# Substitutions in a minibinder against a Variovorax DUF1311 protein

The binder covered a mostly helical surface of a DUF1311 domain-containing protein from an unclassified Variovorax. A nonpolar patch of alanine, isoleucine, methionine and leucine side chains shared this surface with several arginines and lysines and a few acidic residues. All structures and outcomes reported here were computed predictions, unverified by measurement.

Target sequence: MFRALLALILSLLACSAQAQRQTPSSIETQSAYCISVLNGQAKDAQALASLPAPGWQQDGFRQAQAGYEQDVRRLRSYLVPRMKYLDGETLLAAADRGQSDVSSFLRTQRACKARCDTKPASVAGATAENTECLSACSAENPAADRVKACSPVDWL

Starting minibinder, 85 residues: MARDRFPDSEAMVDYAAEILAAQIKNYALLMEGMDDEEIDEVADHMVEDIEENIAYANPESGIGPLTPEEKAALKEKLKARIRSL

Predicted structure:
């Protein structure tokens, strides 16, 4: 009988406690956003490392993947202990925006590479003009600044 | 430690794990790809808050305080579910 009354009372308090979930801070929101962005970049680097290429190039992509994964671990160490106090829908919306933004950014990078590699003044590869072409092309995507702001994780 | 709804500790732990699995699935975008250290830390947090998370999220469950052995068993089930994301 006492346990049934306590369970009933605790159930009523649970409704009140759930209503007290807080709006994430800008740093907490940015952490959820960048977890998705950096995971997307890590998966892209992993896919590039799997393509036939010189060993030094494959190693470069593996190093990039590891860096993104390390940054995700740092963001999770910050965010995960806080999540039980926070509005989950706001965090998930931020993560969804991150996934959408990184997908858009990576598509733009591929299109920019194709566009810039066809310019006659840039004879294939990473010339100064090719790098400038890629940078200017990528900057046209409005997601570029947001995605680039995730790395390195020095803003916690 | 009487859990009237469950024939034994294992049944109660399995039920608790199923409830928490729904939360894990909801947060999959934030949890997928975690390494073993991250998974261990997250699972510890979920187990530490279990009465609040389960009692408030599913008050009809009948899940009460867990013994240390039940907490350890639950933790391992949660880690397995996080790994499977």
């Amino acid at each position: 009988m006492f346990r049934a009354l306590l369970a009933l009372i605790l159930s009523l308090l649970a409704c009140s406690a759930q209503a007290q979930r807080q709006t994430p801070s800008s740093i907490e929101t940015q952490s959820a956003y960048c977890i998705s962005v950096l995971n997307g970049q890590a998966k892209d680097a992993q896919a590039l490392a799997s393509l036939p290429a010189p060993g030094w190039q494959q190693d470069g992509f593996r190093q990039a993947q590891a860096g993104y994964e390390q940054d995700v671990r740092r963001l999770r160490s910050y965010l995960v202990p806080r999540m039980k106090y926070l509005d989950g829908e706001t965090l998930l919306a931020a993560a969804d925006r991150g996934q959408s933004d990184v997908s858009s950014f990576l598509r733009t990078q591929r299109a920019c590479k194709a566009r810039c590699d066809t310019k006659p003044a840039s004879v294939a590869g990473a010339t100064a003009e090719n790098t400038e072409c890629l940078s200017a092309c990528s900057a046209e995507n409005p997601a570029a600044d947001r995605v680039k702001a995730c790395s390195p994780v020095d803003w916690l | 430690m009487a859990r009237d709804r469950f024939p034994d500790s294992e049944a109660m732990v399995d039920y608790a794990a199923e409830i928490l699995a729904a939360q894990i699935k909801n947060y999959a975008l934030l949890m997928e790809g975690m390494d073993d250290e991250e998974i261990d830390e997250v699972a510890d947090h979920m187990v530490e808050d279990i009465e609040e998370n389960i009692a408030y999220a599913n008050p009809e469950s009948g899940i009460g305080p867990l013994t240390p052995e039940e907490k350890a068993a639950l933790k391992e089930k949660l880690k397995a579910r996080i790994r499977s994301l």

In the starting model, the binder's first helix laid Tyr27, Leu29 and Leu30 on the nonpolar patch, while its Glu32, Asp35, Glu38 and Asp49 paired with basic target residues. Each mutant was made from, and compared with, the best design so far, termed the incumbent.

(1) Binding to the target was modelled for the E38R mutant, and the result was a loss relative to the starting design. Glu38, in the binder's second helix, had rested against target Arg73 and formed a salt bridge with target Arg76. The mutant could not be placed reliably, plausibly because the new arginine brought positive charge toward two others.

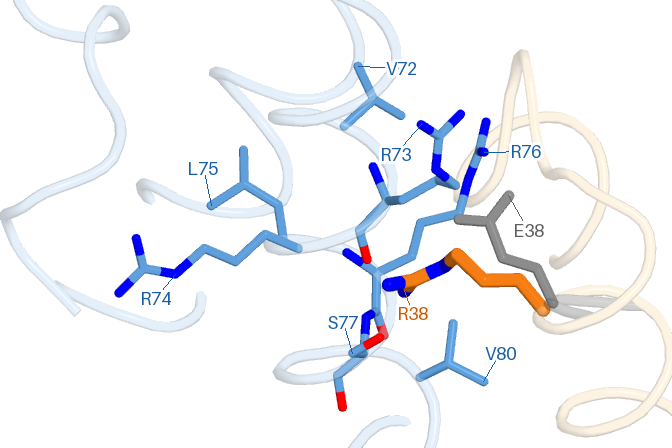
E38R beside target Arg73, Arg76 and Val80, with the old side chain gray, the new one orange and target residues blue. Dashes in these pictures mark polar contacts in a single prediction; the description keeps to bonds found in a majority of the models.

(2) In essence, E38R+E41R pushed predicted binding downward. It again removed the acidic partner of target Arg76, and also reversed the charge of binder Glu41, a helical turn away, which had only grazed target Ser77. No dependable complex emerged, consistent with repulsion from this basic stretch of the target.

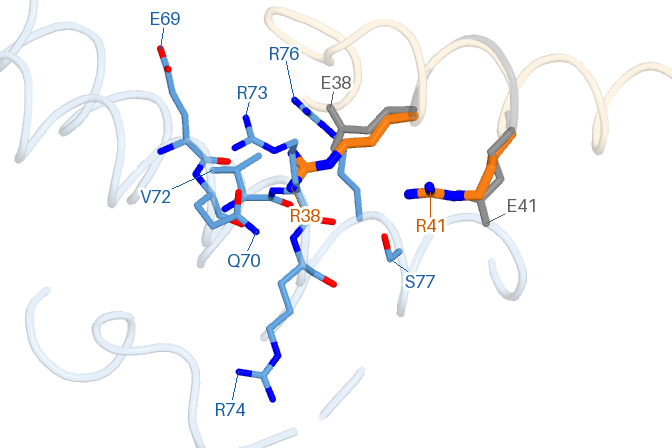
E38R+E41R near target Arg73, Arg76 and Ser77.

(3) G33S+M34R gave a probable impairment of modelled binding. In the loop after the binder's first helix, Gly33 had brushed target Arg76 and Met34 had lain against it. The mutant's position was uncertain. Either the loss of glycine's backbone freedom or a positive charge beside that arginine could have been responsible.

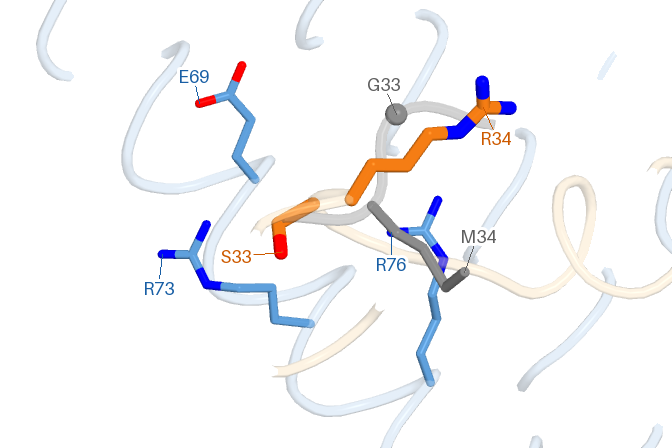
G33S+M34R with target Glu69, Arg73 and Arg76.

(4) For Y27E, the binding prediction returned a loss against the incumbent. The ring of binder Tyr27 had covered target Met83, Gly88 and Leu92, and with glutamate there the model found no convincing fit. Burying a carboxylate on a nonpolar surface costs hydration without supplying a partner, which probably explained the result.

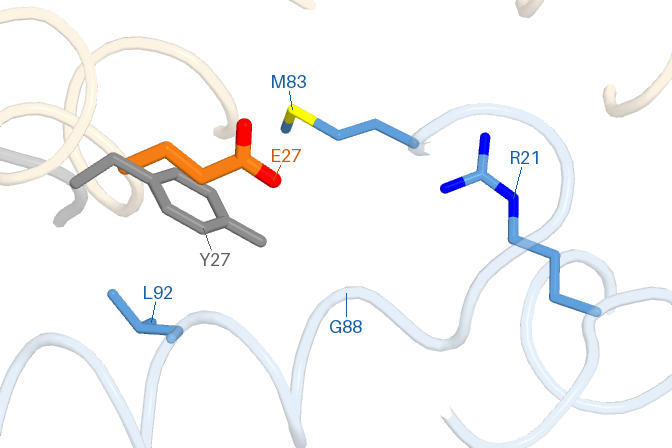
Y27E with target Met83, Gly88 and Leu92.

(5) Overall, M34L+Y56K moved expected binding lower. Binder Met34 had leaned on target Arg76, whereas Tyr56, in the binder's third helix, had no persistent contact. The complex became poorly defined. Branched leucine may have followed the arginine less well than flexible methionine, but the substitutions were not tested separately.

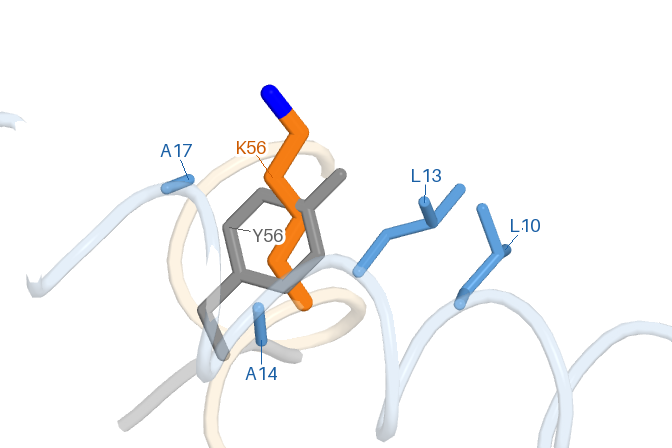
Y56K with target Leu10, Leu13, Ala14 and Ala17.

(6) E32D+M34Q+E38W+D49Q was computed to be a likely impairment. Binder Glu32, Glu38 and Asp49 had formed salt bridges with target Lys43, Arg76 and Lys84, respectively. The mutant shortened the first acid, removed the other two and made binder position 34 polar. It had no reliable placement, perhaps because its charges matched the target less well.

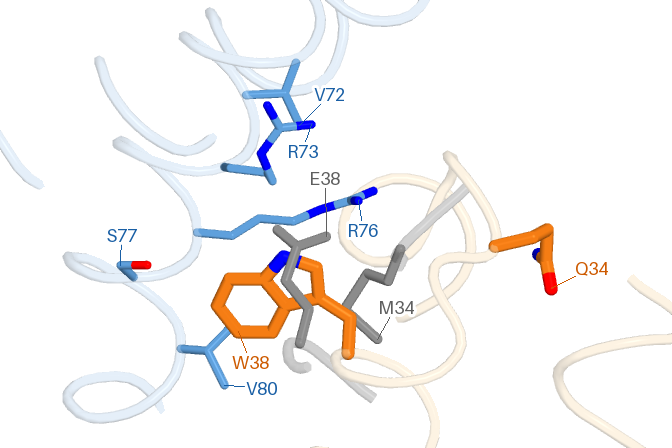
M34Q+E38W near target Arg73, Arg76 and Val80.

(7) Binding was modelled for L29F+E32R+M34L+E41I, and it fell short of the incumbent, still the starting design. Binder Leu29 had fitted against target Ala95 and Asp96, and binder Glu32 had paired with target Lys43. No trustworthy arrangement remained. Crowding by phenylalanine and repulsion of arginine were possible causes, inseparable from the other two changes.

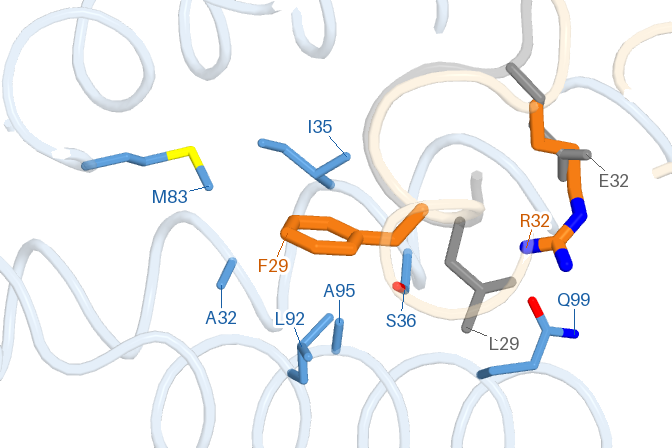
L29F+E32R with target Ile35, Leu92, Ala95 and Gln99.

(8) In short, M31F pushed predicted binding sharply upward, and this mutant became the incumbent. Met31, at the end of the binder's first helix, had scarcely reached target Arg76, whereas Phe31 settled against target Met83. The binder shifted, bringing its His45 onto target Val80 and drawing its Leu30 off target Met83. The rigid aromatic ring probably covered nonpolar surface that methionine had left unused.

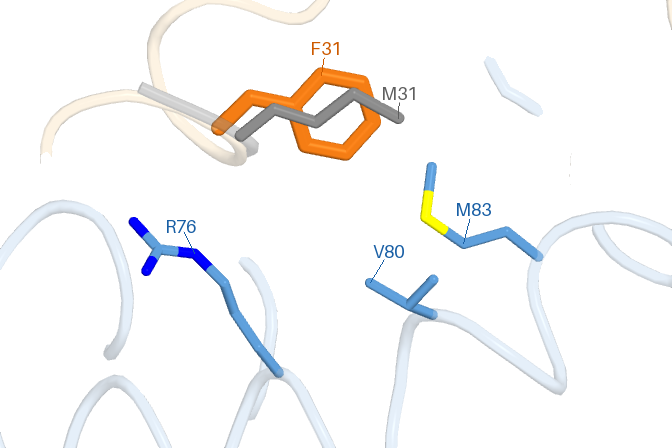
M31F beside target Arg76, Val80 and Met83.

(9) L29D+E52H, made on the Phe31 design, produced a severe predicted impairment. Binder Leu29 had lain across target Ala95, Asp96 and Gln99, while Glu52, in the binder's third helix, had only skimmed target Lys84. The model no longer settled on a complex. An aspartate at binder position 29 would sacrifice nonpolar packing and face an acidic neighbour, making it the likelier cause, although it was not isolated.

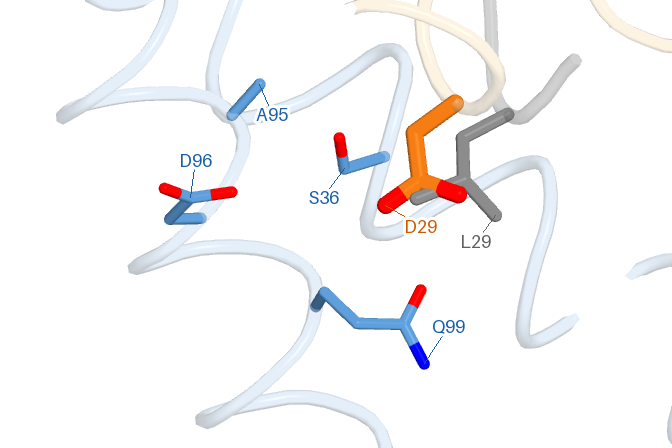
L29D near target Ala95, Asp96 and Gln99.

(10) When binding was computed for L30D+E32R+E38R+E52V, the result was a large loss. Binder Leu30 had nestled among target Ala32, Ile35 and Ala95, and binder Glu32 and Glu38 had paired with target Lys43 and Arg76. No credible placement survived. Charging a nonpolar anchor while reversing both acids presumably harmed packing and electrostatics together.

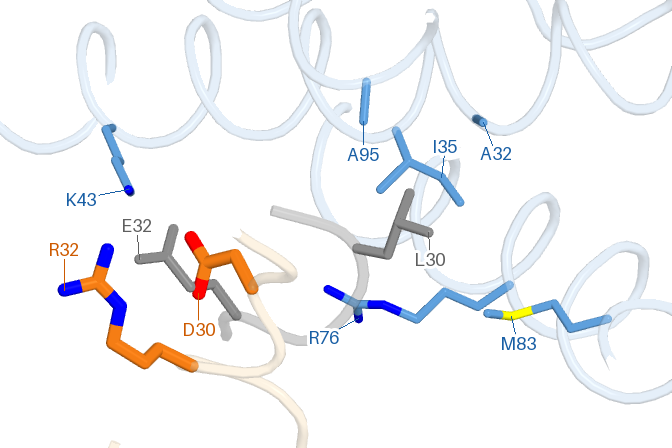
L30D+E32R with target Ala32, Ile35, Lys43 and Arg76.

(11) Put simply, L29E drove predicted binding steeply downward. The binder's leucine contacts with target Ala95, Asp96 and Gln99 gave way to an unresolved complex. This single substitution showed that an acid here was enough to disrupt the model, probably through lost packing and repulsion from target Asp96.

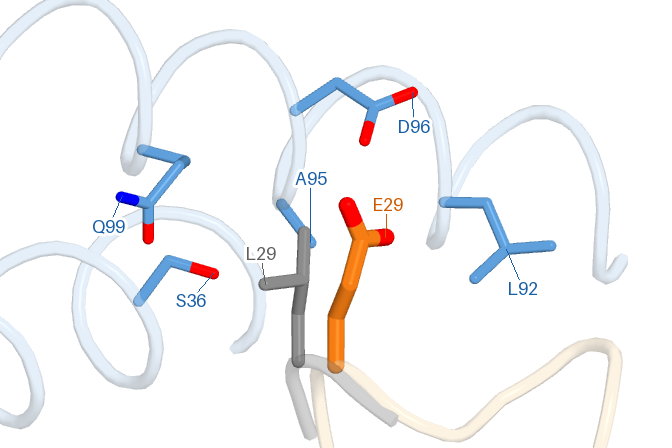
L29E beside target Ala95, Asp96 and Gln99.

(12) F31M+E32R amounted to a probable impairment in the model. Returning binder position 31 to methionine gave up the packing against target Met83. Binder Arg32 kept the backbone hydrogen bond to target Arg76, which needs no particular side chain, but lost the salt bridge to target Lys43. The complex stayed defined, and both missing contacts may have contributed.

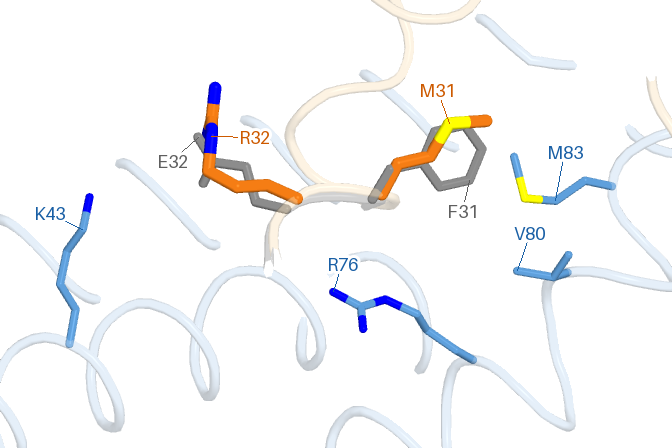
F31M+E32R with target Lys43, Arg76 and Met83.

(13) Modelling of the L30H+E32A+G33K+M34A mutant showed a heavy loss of binding relative to the incumbent. A polar ring replaced the binder leucine facing target Ile35 and Ala95. The adjoining binder loop lost the side chains that had engaged target Lys43 and Arg76, and gained a positive charge. Any of these changes could have accounted for the lack of a clear binding position.

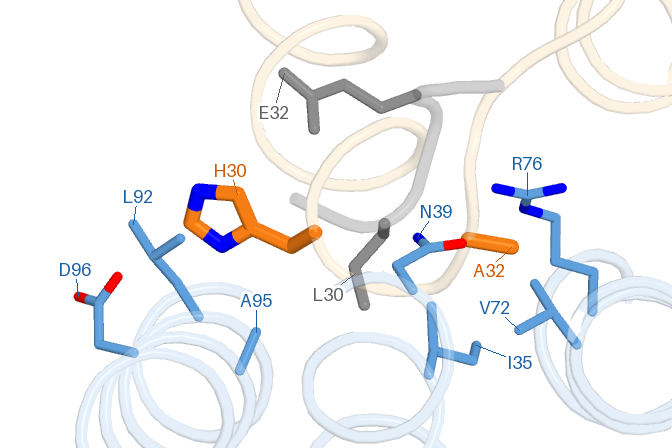
L30H+E32A near target Ile35, Asn39, Arg76 and Ala95.

(14) Taken together, E32Y+D49T+E52W+Y56K sent expected binding far lower. Binder Glu32 had bridged to target Lys43 and binder Asp49 had rested on target Lys84, while the other two positions had made little or no contact. The mutant's placement was unreliable. Removing three acids and adding a lysine probably suited this basic surface poorly.

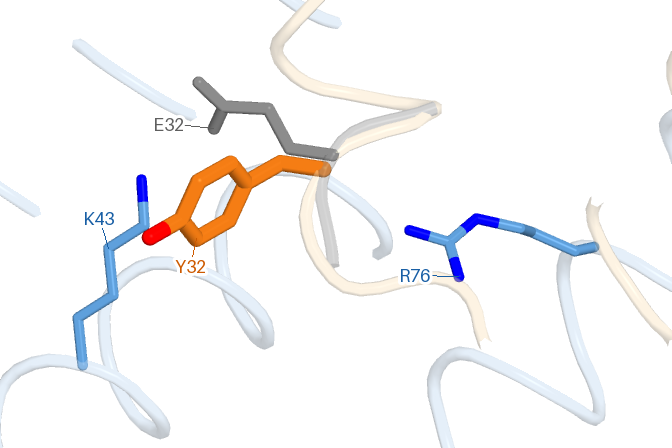
E32Y with target Lys43 and Arg76.

(15) Y27L registered as a likely impairment of predicted binding. Binder Leu27 kept the tyrosine's contacts with target Met83 and Gly88 but not with Leu92. The binder shifted, and its Leu30 regained target Met83. Leucine preserved a defined complex, but in this arrangement the smaller side chain apparently spanned too little of the patch.

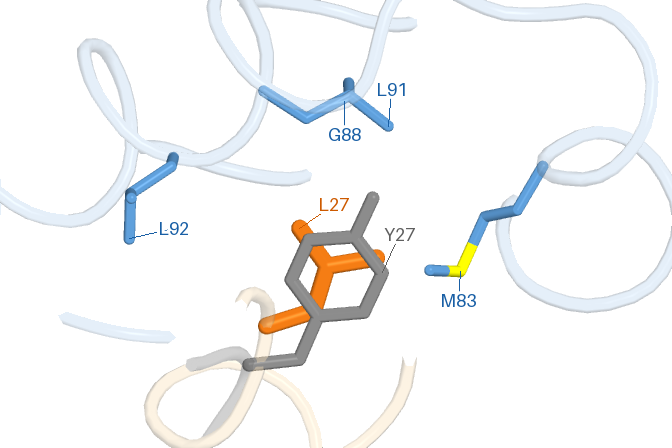
Y27L with target Met83, Gly88, Leu91 and Leu92.

(16) In effect, Y27L+V42A pushed predicted binding upward, and both substitutions joined Phe31 in the incumbent. Binder Leu27 now lay against target Leu91 and Leu92, in place of the tyrosine's Met83, Gly88 and Leu92. In the binder's second helix, Ala42 only grazed target Val80, on which valine had packed, and binder His45 lost its packing there too. Binder Asn53 gained a hydrogen bond to the backbone of target Lys84. Since Y27L alone had been unfavorable, V42A made the difference in this background, perhaps by leaving room for the leucine to seat differently.

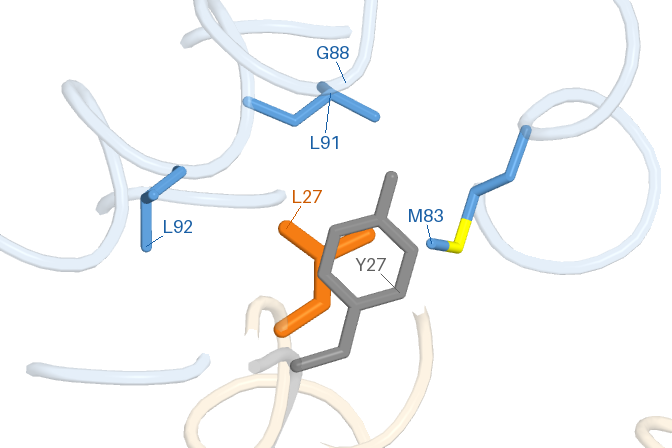
Y27L amid target Met83, Gly88, Leu91 and Leu92.

(17) Y15F+Q23E+N26R+A57L was a probable improvement in computed binding, and all four substitutions were carried forward. Asn26, in the binder's first helix, had hardly touched target Leu92, whereas Arg26 formed a salt bridge with target Glu89. Binder Glu23 and Leu57 made only glancing contacts, and Phe15 made no steady one. Binder Asp49 exchanged a salt bridge with target Arg21 for one with Lys84 and a hydrogen bond to Tyr85. Binder Asn53 moved its hydrogen bond from target Lys84 to Arg21, and binder Leu27 left target Leu91. The new charge pairs offered a plausible explanation, but no single substitution could be credited.

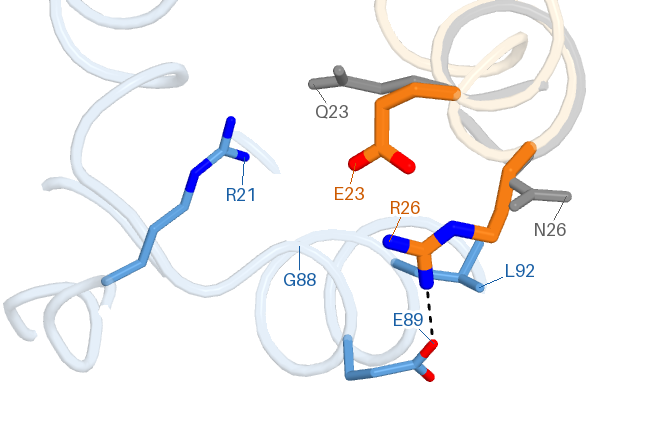
Q23E+N26R with target Arg21, Gly88, Glu89 and Leu92.

(18) Binding was predicted for E23V+R26Q+E48D+D49N, and the result was a large loss against the incumbent. Binder Arg26 had paired with target Glu89, and binder Glu48 and Asp49 had both paired with target Lys84, while binder Glu23 had been marginal. The mutant yielded no well-defined complex, probably because it neutralized two of these salt-bridge partners and shortened the third.

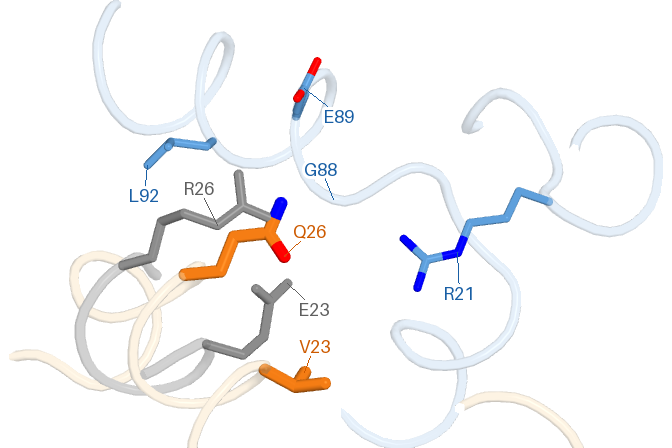
E23V+R26Q with target Arg21, Gly88, Glu89 and Leu92.

The best design overall was mutant 17, which carried Y15F+Q23E+N26R+Y27L+M31F+V42A+A57L. Its interface was modelled with confidence, and its predicted binding was far better than that of the starting design.

Final sequence: MARDRFPDSEAMVDFAAEILAAEIKRLALLFEGMDDEEIDEAADHMVEDIEENIAYLNPESGIGPLTPEEKAALKEKLKARIRSL

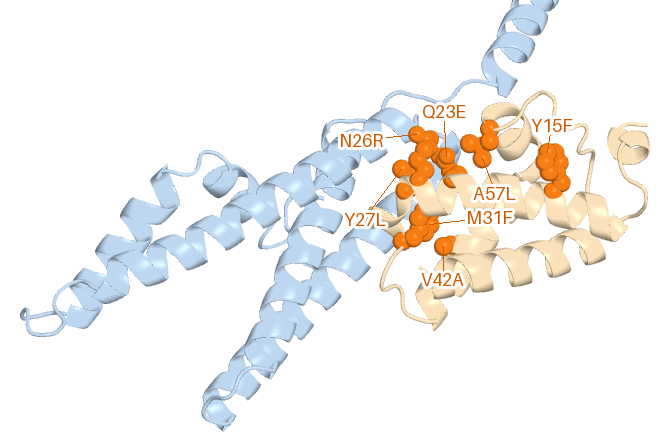
The whole final complex, with the target pale blue, the binder pale orange and side chains that differ from the start as orange spheres.

The predictions favored a binder whose first helix presented nonpolar side chains to the target's nonpolar patch: Leu29 against target Ala95 and Gln99, Leu30 among target Ala32, Ile35, Met83 and Ala95, and an aromatic Phe31 on target Met83. Phenylalanine at that position was the only single substitution to improve on an incumbent. Binder position 27 suited a hydrophobic residue that reached target Leu92, with leucine preferred to tyrosine only alongside a small Ala42.

Around this core, the models favored complementary charges. Acids at binder positions 32, 38, 48 and 49 met target Lys43, Arg76 and Lys84, and an arginine at binder position 26 met target Glu89. Binder Met34 and His45 added packing against target Arg76 and Pro81, while binder Asn53 and Tyr56 hydrogen-bonded to target Arg21 and Asp87, respectively. The predictions disfavored acids on the binder's nonpolar face, shown singly at positions 27 and 29, and arginine at position 38, opposite the target's arginines. Combinations that stripped several salt-bridge partners or replaced binder Met34 were also consistently predicted to bind less well.